A lone histidine, set in an alanine-rich helix, marked the binding site on the target, a DNA-binding protein from Vibrionales.

Target sequence: MSTISPVIPAPFVTYEEYSRVSGLPVGTIKDYVAQGKIVVKKKDRTKGRAFVNMVAMHELAAREAKELLG

The starting binder was a helical miniprotein of 80 residues: SNDDDFLVVPFMHLFYQYQLSGPSPEVIKLGAAIYAKMTPKVVKKAKKLVAKGSKKQRKNFKKFLKALKKAAKKLKKAKQ

Co-folded model of the target and the binder:
Amino acid sequence: MSTISPVIPAPFVTYEEYSRVSGLPVGTIKDYVAQGKIVVKKKDRTKGRAFVNMVAMHELAAREAKELLG
Amino acid sequence: SNDDDFLVVPFMHLFYQYQLSGPSPEVIKLGAAIYAKMTPKVVKKAKKLVAKGSKKQRKNFKKFLKALKKAAKKLKKAKQ
């Protein structure tokens, strides 16, 4: 059973928080979201703040690394 | 492929986790695997993003790269 690392405080973070810690400018984050390279929380409502899906981003990083980890 | 960002994005995400949790074995192992696939052009792109960041982020990035380079050498030897 795969779980989120306990050092990830929240599974969803705002673009501003992701930018503050990662160093990626917010504009770059928005571009990567539009390109499908950064995964965002599915919006169930017509209105709401955009959030990066931290669980999905970790899964993508792990998948990319998989070839070398075997 | 000219899709350099498919490596930059997960790399910067692992740098995010490194900054939160420090040099955990998992973050370093995954980061090293991705780093081993990054060309110098892709590494330079990641460096440019961090160059616009805080002094603390730039210092942490240097430490991250150093740890990843060391771990990447071990992964290459293990694949031989």

Every structure here was predicted and every outcome inferred from those models, with nothing measured.

At the start, the binder's first helix lay across the target from Y32 and K37 to P9, passing M54, M57, H58 and A61. Its second helix covered the target's A62, A65, L68 and L69, while its third and fourth reached the stretch from R20 to L24. Each design made one substitution in the parent sequence, meaning the best sequence up to that point.

H13→E changed a first-helix histidine that hydrogen-bonded to the target's Y18 and rested against M54, M57 and H58. The design scored below the parent sequence, and the binder could no longer be placed on the target with confidence. A carboxylate was probably costly to bury beside methionines, and a poor replacement for the flat ring.

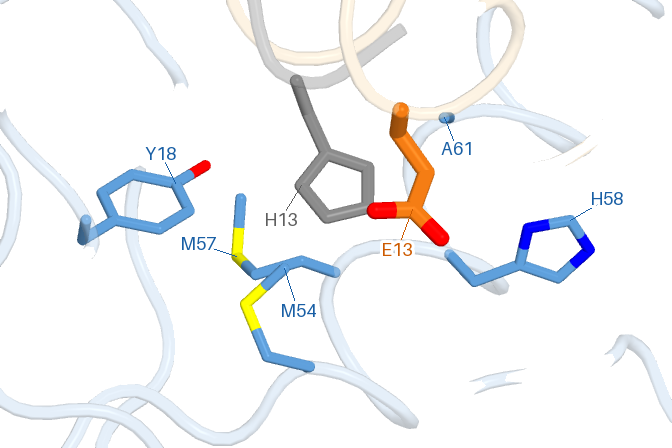
H13→E is shown with the old side chain in gray, the new one in orange, and target residues Y18, M54, M57, H58 and A61 in blue. The close-ups each come from a single predicted structure, whose polar contacts are dashed; some don't hold up in repeat predictions, and the text doesn't count them.

In the binder's second helix, L30→K replaced a leucine lying on the target's A62 and A65. This design scored below the parent sequence and yielded no reliable model of the complex. Alanines offer only methyl groups, so the lysine's charge likely had nothing to pair with.

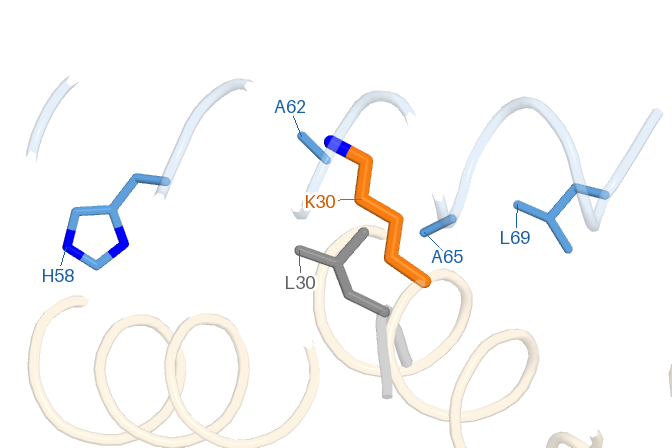
L30→K appears beside target residues H58, A62, A65 and L69.

Q57→D altered a fourth-helix glutamine that hydrogen-bonded to the target backbone at R20 and V21. The result scored below the parent sequence. Aspartate held no lasting contact, and the binder's D5 lost its hydrogen bond to the target's Y32 and its packing against Y32 and K37. Being shorter and lacking an amide donor, aspartate presumably could not reproduce the backbone bonds.

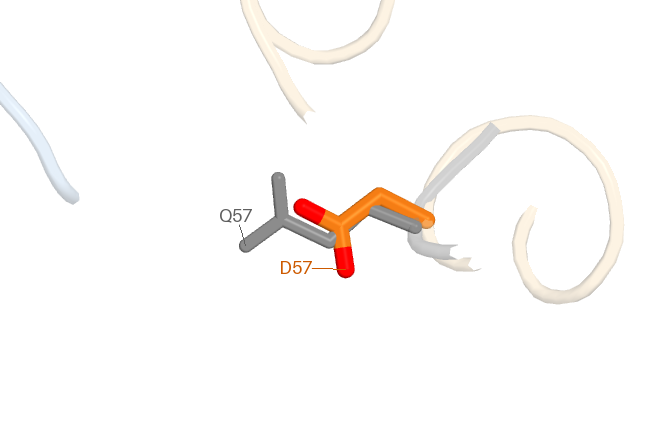
Q57→D is shown with the old binder laid onto the new pose and no target residue near enough to draw.

L14→Q put a polar amide in place of a first-helix leucine that touched the target's A61. It scored below the parent sequence, leaving the binder's placement uncertain. The likely cause was that glutamine needed hydrogen-bond partners, which this nonpolar spot did not supply.

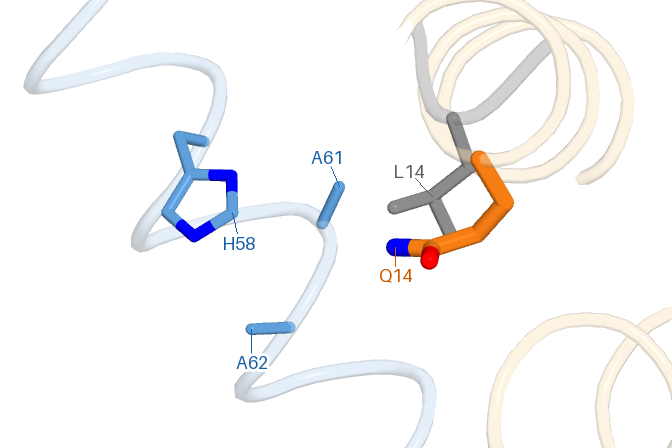
Target residues H58, A61 and A62 accompany the L14→Q substitution.

S21→M lengthened a first-helix serine that had no consistent contact with the target. The design scored about level with the parent sequence and was not kept. Methionine reached the target's P6, V7 and P9, and the binder's L49 picked up P25. However, the binder's H13 lost its hydrogen bond to the target's Y18, and binder Y16 left target S22, so gains and losses may have cancelled.

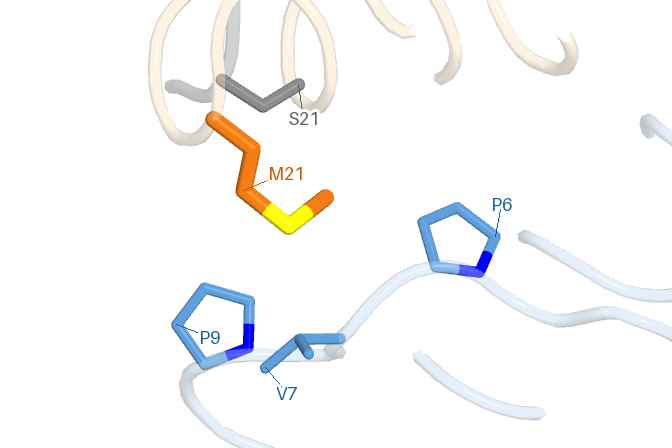
S21→M is drawn with target residues P6, V7 and P9.

Q57→E exchanged the glutamine bonded to the backbone of the target's R20 and V21 for an acid of the same length. This version scored below the parent sequence, and no dependable arrangement of the complex emerged. Since both acids fared worse, reach alone seemed an unlikely explanation. The missing amide donor or the added negative charge fitted both results.

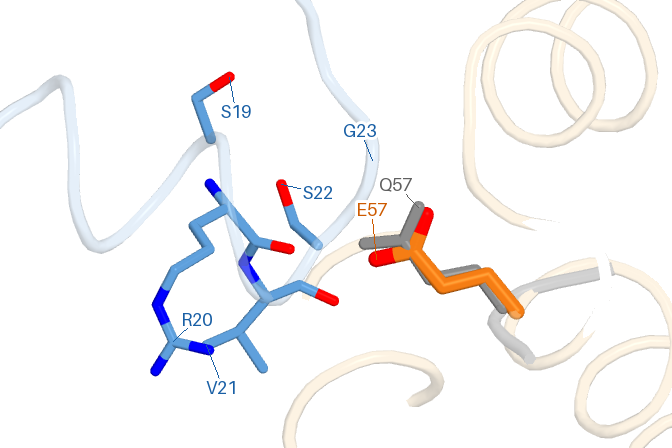
The Q57→E variant is laid onto the earlier design's pose, beside target residues S19 to G23.

With Q17→R, arginine replaced a first-helix glutamine that only grazed the target's H58. The two sequences scored much the same, so glutamine stayed. Arginine lay against the target's P9 and H58 but formed no salt bridge, and the extra packing perhaps only repaid the cost of confining a long, charged side chain.

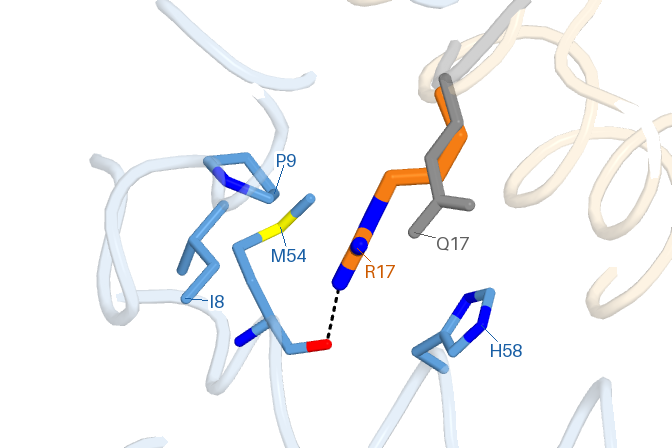
Q17→R is seen with target residues I8, P9, M54 and H58.

G53→F placed an aromatic ring on a binder loop, where glycine had made no regular contact with the target. The design scored above the parent sequence and took its place. Phenylalanine settled on the target's G23, whose lack of a side chain probably left the backbone open to a flat ring. The binder's M12 and L49 gained packing on the target's S22 and G23 respectively, and binder H13 formed a hydrogen bond to target H58. These gains apparently outweighed losses at the binder's D5, which gave up its packing on the target's Y32 and K37 and its salt bridge to the latter.

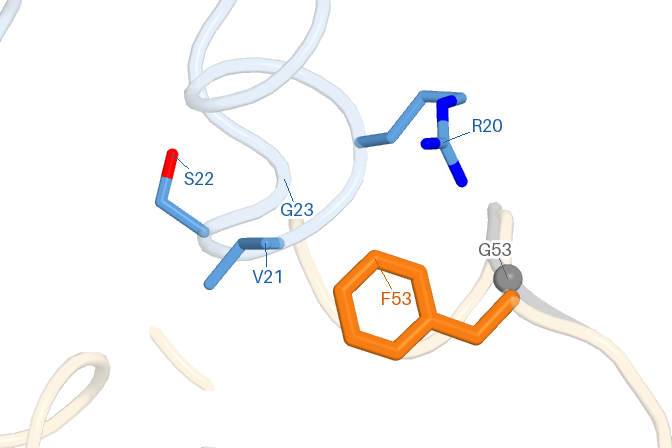
G53→F is shown near target residues R20 to G23, with the old binder laid onto the new pose.

F53→H swapped that phenylalanine, resting on the target's G23, for a smaller and more polar ring. It scored far below the parent sequence. Histidine kept no stable hold on the target, although the binder's H13 gained contact with the target's M54. Together with the glycine result, this suggested that the spot called for a broad hydrophobic surface, and that aromaticity alone was not enough.

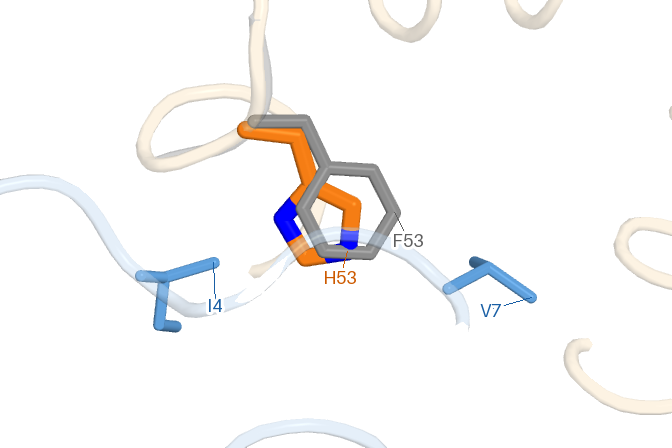
F53→H appears with target residues I4 and V7, the old binder being laid onto the new pose.

M12→H changed a first-helix methionine that leaned on the target's S22. The design scored far below the parent sequence. Histidine hydrogen-bonded to the S22 backbone and touched the target's L24, but binder F6 came away from target K37, and binder L14 from target A61. The rigid polar ring may have shifted the helix where flexible methionine had fitted easily, though the contacts did not fully explain so large a drop.

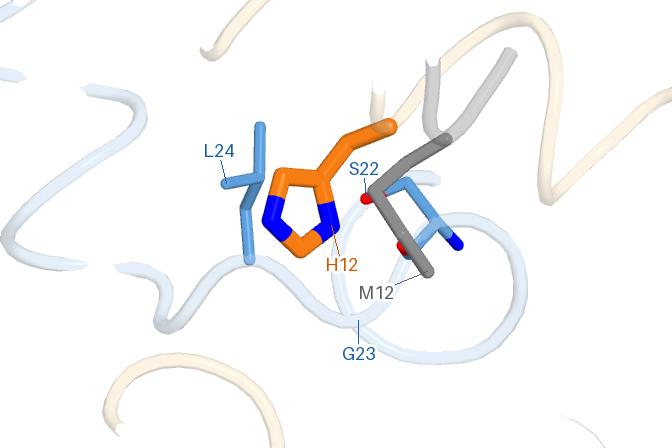
Target residues S22, G23 and L24 are drawn with M12→H.

P10→L replaced a proline within the binder's first helix that sat against the target's L60 and A61. Scoring above the parent sequence, this substitution was carried forward alongside F53. Leucine kept those contacts and extended to the target's E64, while the binder's D5 again packed against the target's Y32 and K37. Leucine offers more nonpolar surface and restores the backbone NH that proline lacks, so either fuller packing or a more regular helix could have helped.

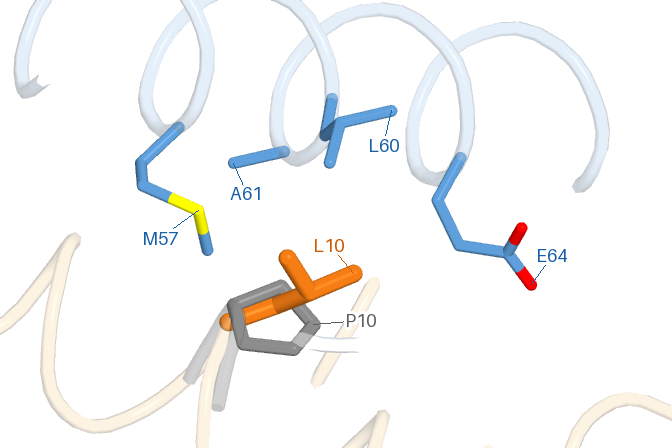
P10→L is shown with target residues M57, L60, A61 and E64.

In the binder's third helix, L49→P replaced a leucine that covered the target's G23 and L24. The result scored far below the parent sequence. Proline retained only G23, and the binder's Q17 lost a hydrogen bond to the target backbone at V7. New contacts from binder H13 to target M54 and H58, and from binder S21 to target V7, did not compensate. Proline probably distorted the helix leading into the loop that carried F53.

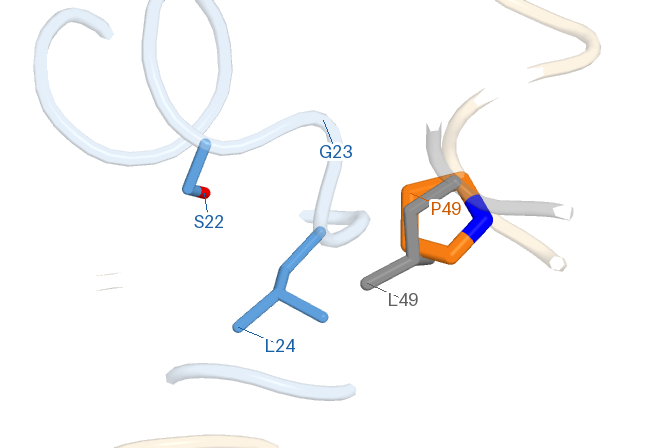
L49→P is pictured beside target residues S22, G23 and L24.

V9→I added a carbon to a first-helix valine in contact with the target's Y32 and I38. The design scored on a par with the parent sequence, which was retained. Isoleucine held the same partners and also reached the target's K37, but the binder's D5 stopped packing on that lysine. The contact seemed simply to pass from one binder residue to another.

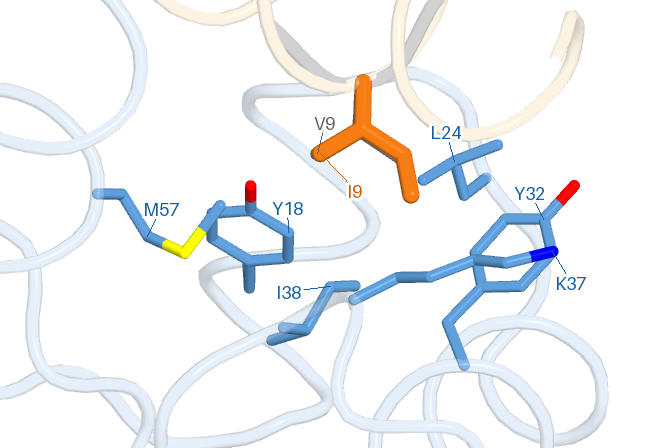
V9→I is drawn among target residues Y18, L24, Y32, K37, I38 and M57.

D5→E extended the first-helix aspartate that hydrogen-bonded to the target's Y32 and lay against Y32 and K37. It scored roughly even with the parent sequence and was set aside. Glutamate preserved the packing and formed a salt bridge with the target's K37, but lost the hydrogen bond. At this edge of the interface, the two polar interactions appeared to be of similar value.

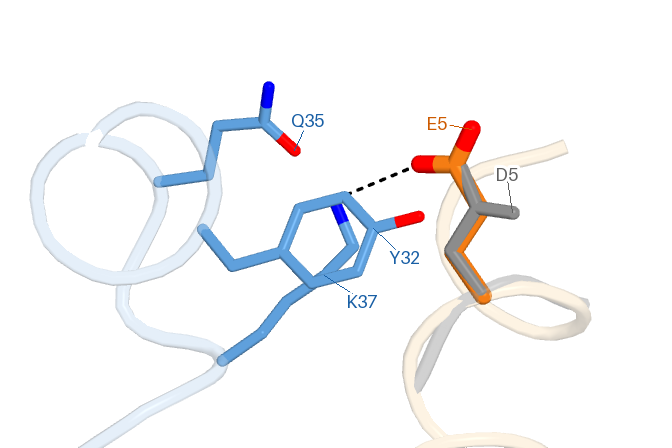
Target residues Y32, Q35 and K37 are shown with D5→E.

A33→M enlarged a second-helix alanine that nestled against the target's A65, L68 and L69. The design scored about the same as the parent sequence, so alanine remained. Methionine touched only A65, which the binder's L30 no longer reached, while binder L7 gained contact with target E64. The added bulk apparently rearranged the packing without improving it.

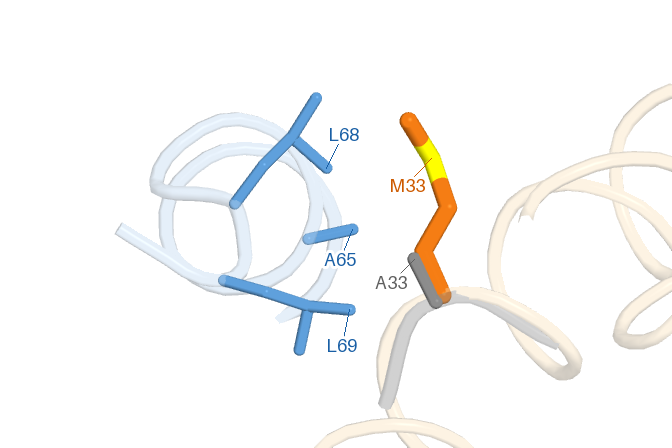
A33→M appears next to target residues A65, L68 and L69.

L14→F put an aromatic ring in place of the first-helix leucine on the target's A61. This design scored above the parent sequence and succeeded it. Phenylalanine spanned the target's A61 and A65, and the binder's F6, H13 and L30 gained contacts with the target's E64, A61 and K66 respectively. In exchange, binder L10 left target L60, and the target's E64 lost its packing with binder I34 and its salt bridge with binder K37. Small alanines plausibly left room for a larger hydrophobic group, a reading that also fitted the poorer result with polar glutamine.

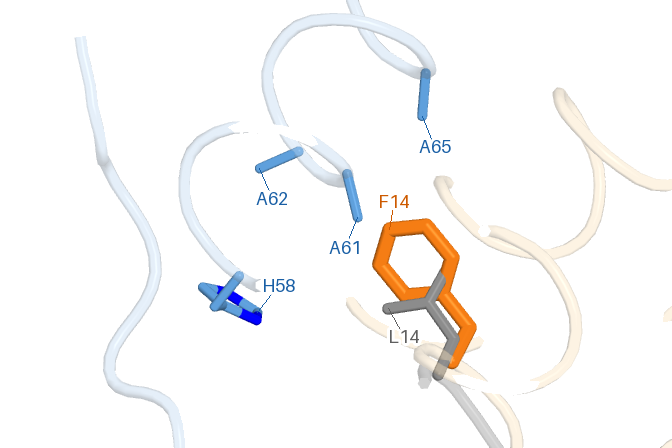
L14→F is seen with target residues H58, A61, A62 and A65.

The best design overall combined G53→F, P10→L and L14→F. It scored far above the starting binder, and its interface was predicted with confidence.

Final sequence: SNDDDFLVVLFMHFFYQYQLSGPSPEVIKLGAAIYAKMTPKVVKKAKKLVAKFSKKQRKNFKKFLKALKKAAKKLKKAKQ

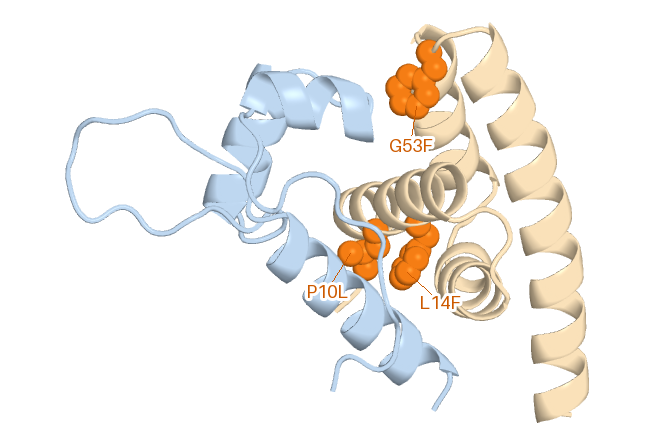
The whole final complex shows the target in pale blue and the binder in pale orange, with side chains that differ from the start as orange spheres.

The predictions favored a binder that covered the target's alanine-rich face, at A61, A62 and A65, with hydrophobic side chains: leucine at binder positions 10 and 30 and phenylalanine at 14, with alanine sufficient at 33. They also favored a second nonpolar patch over the target's S22, G23 and L24, made of the binder's M12, L49 and F53. Between these patches, histidine was preferred to glutamate at binder position 13, against the target's M57 and H58. The edge near the target's Y32 and K37 was more tolerant, accepting either acid at binder position 5 and valine or isoleucine at 9.

In the binder, the models disfavored charged or polar replacements at 14 and 30, histidine at 12 or 53, acids at 57, and proline at helical positions 10 and 49. Longer side chains at 17 and 21 added contacts without a net benefit. Predicted binding improved where a large nonpolar side chain met a glycine or alanine surface on the target.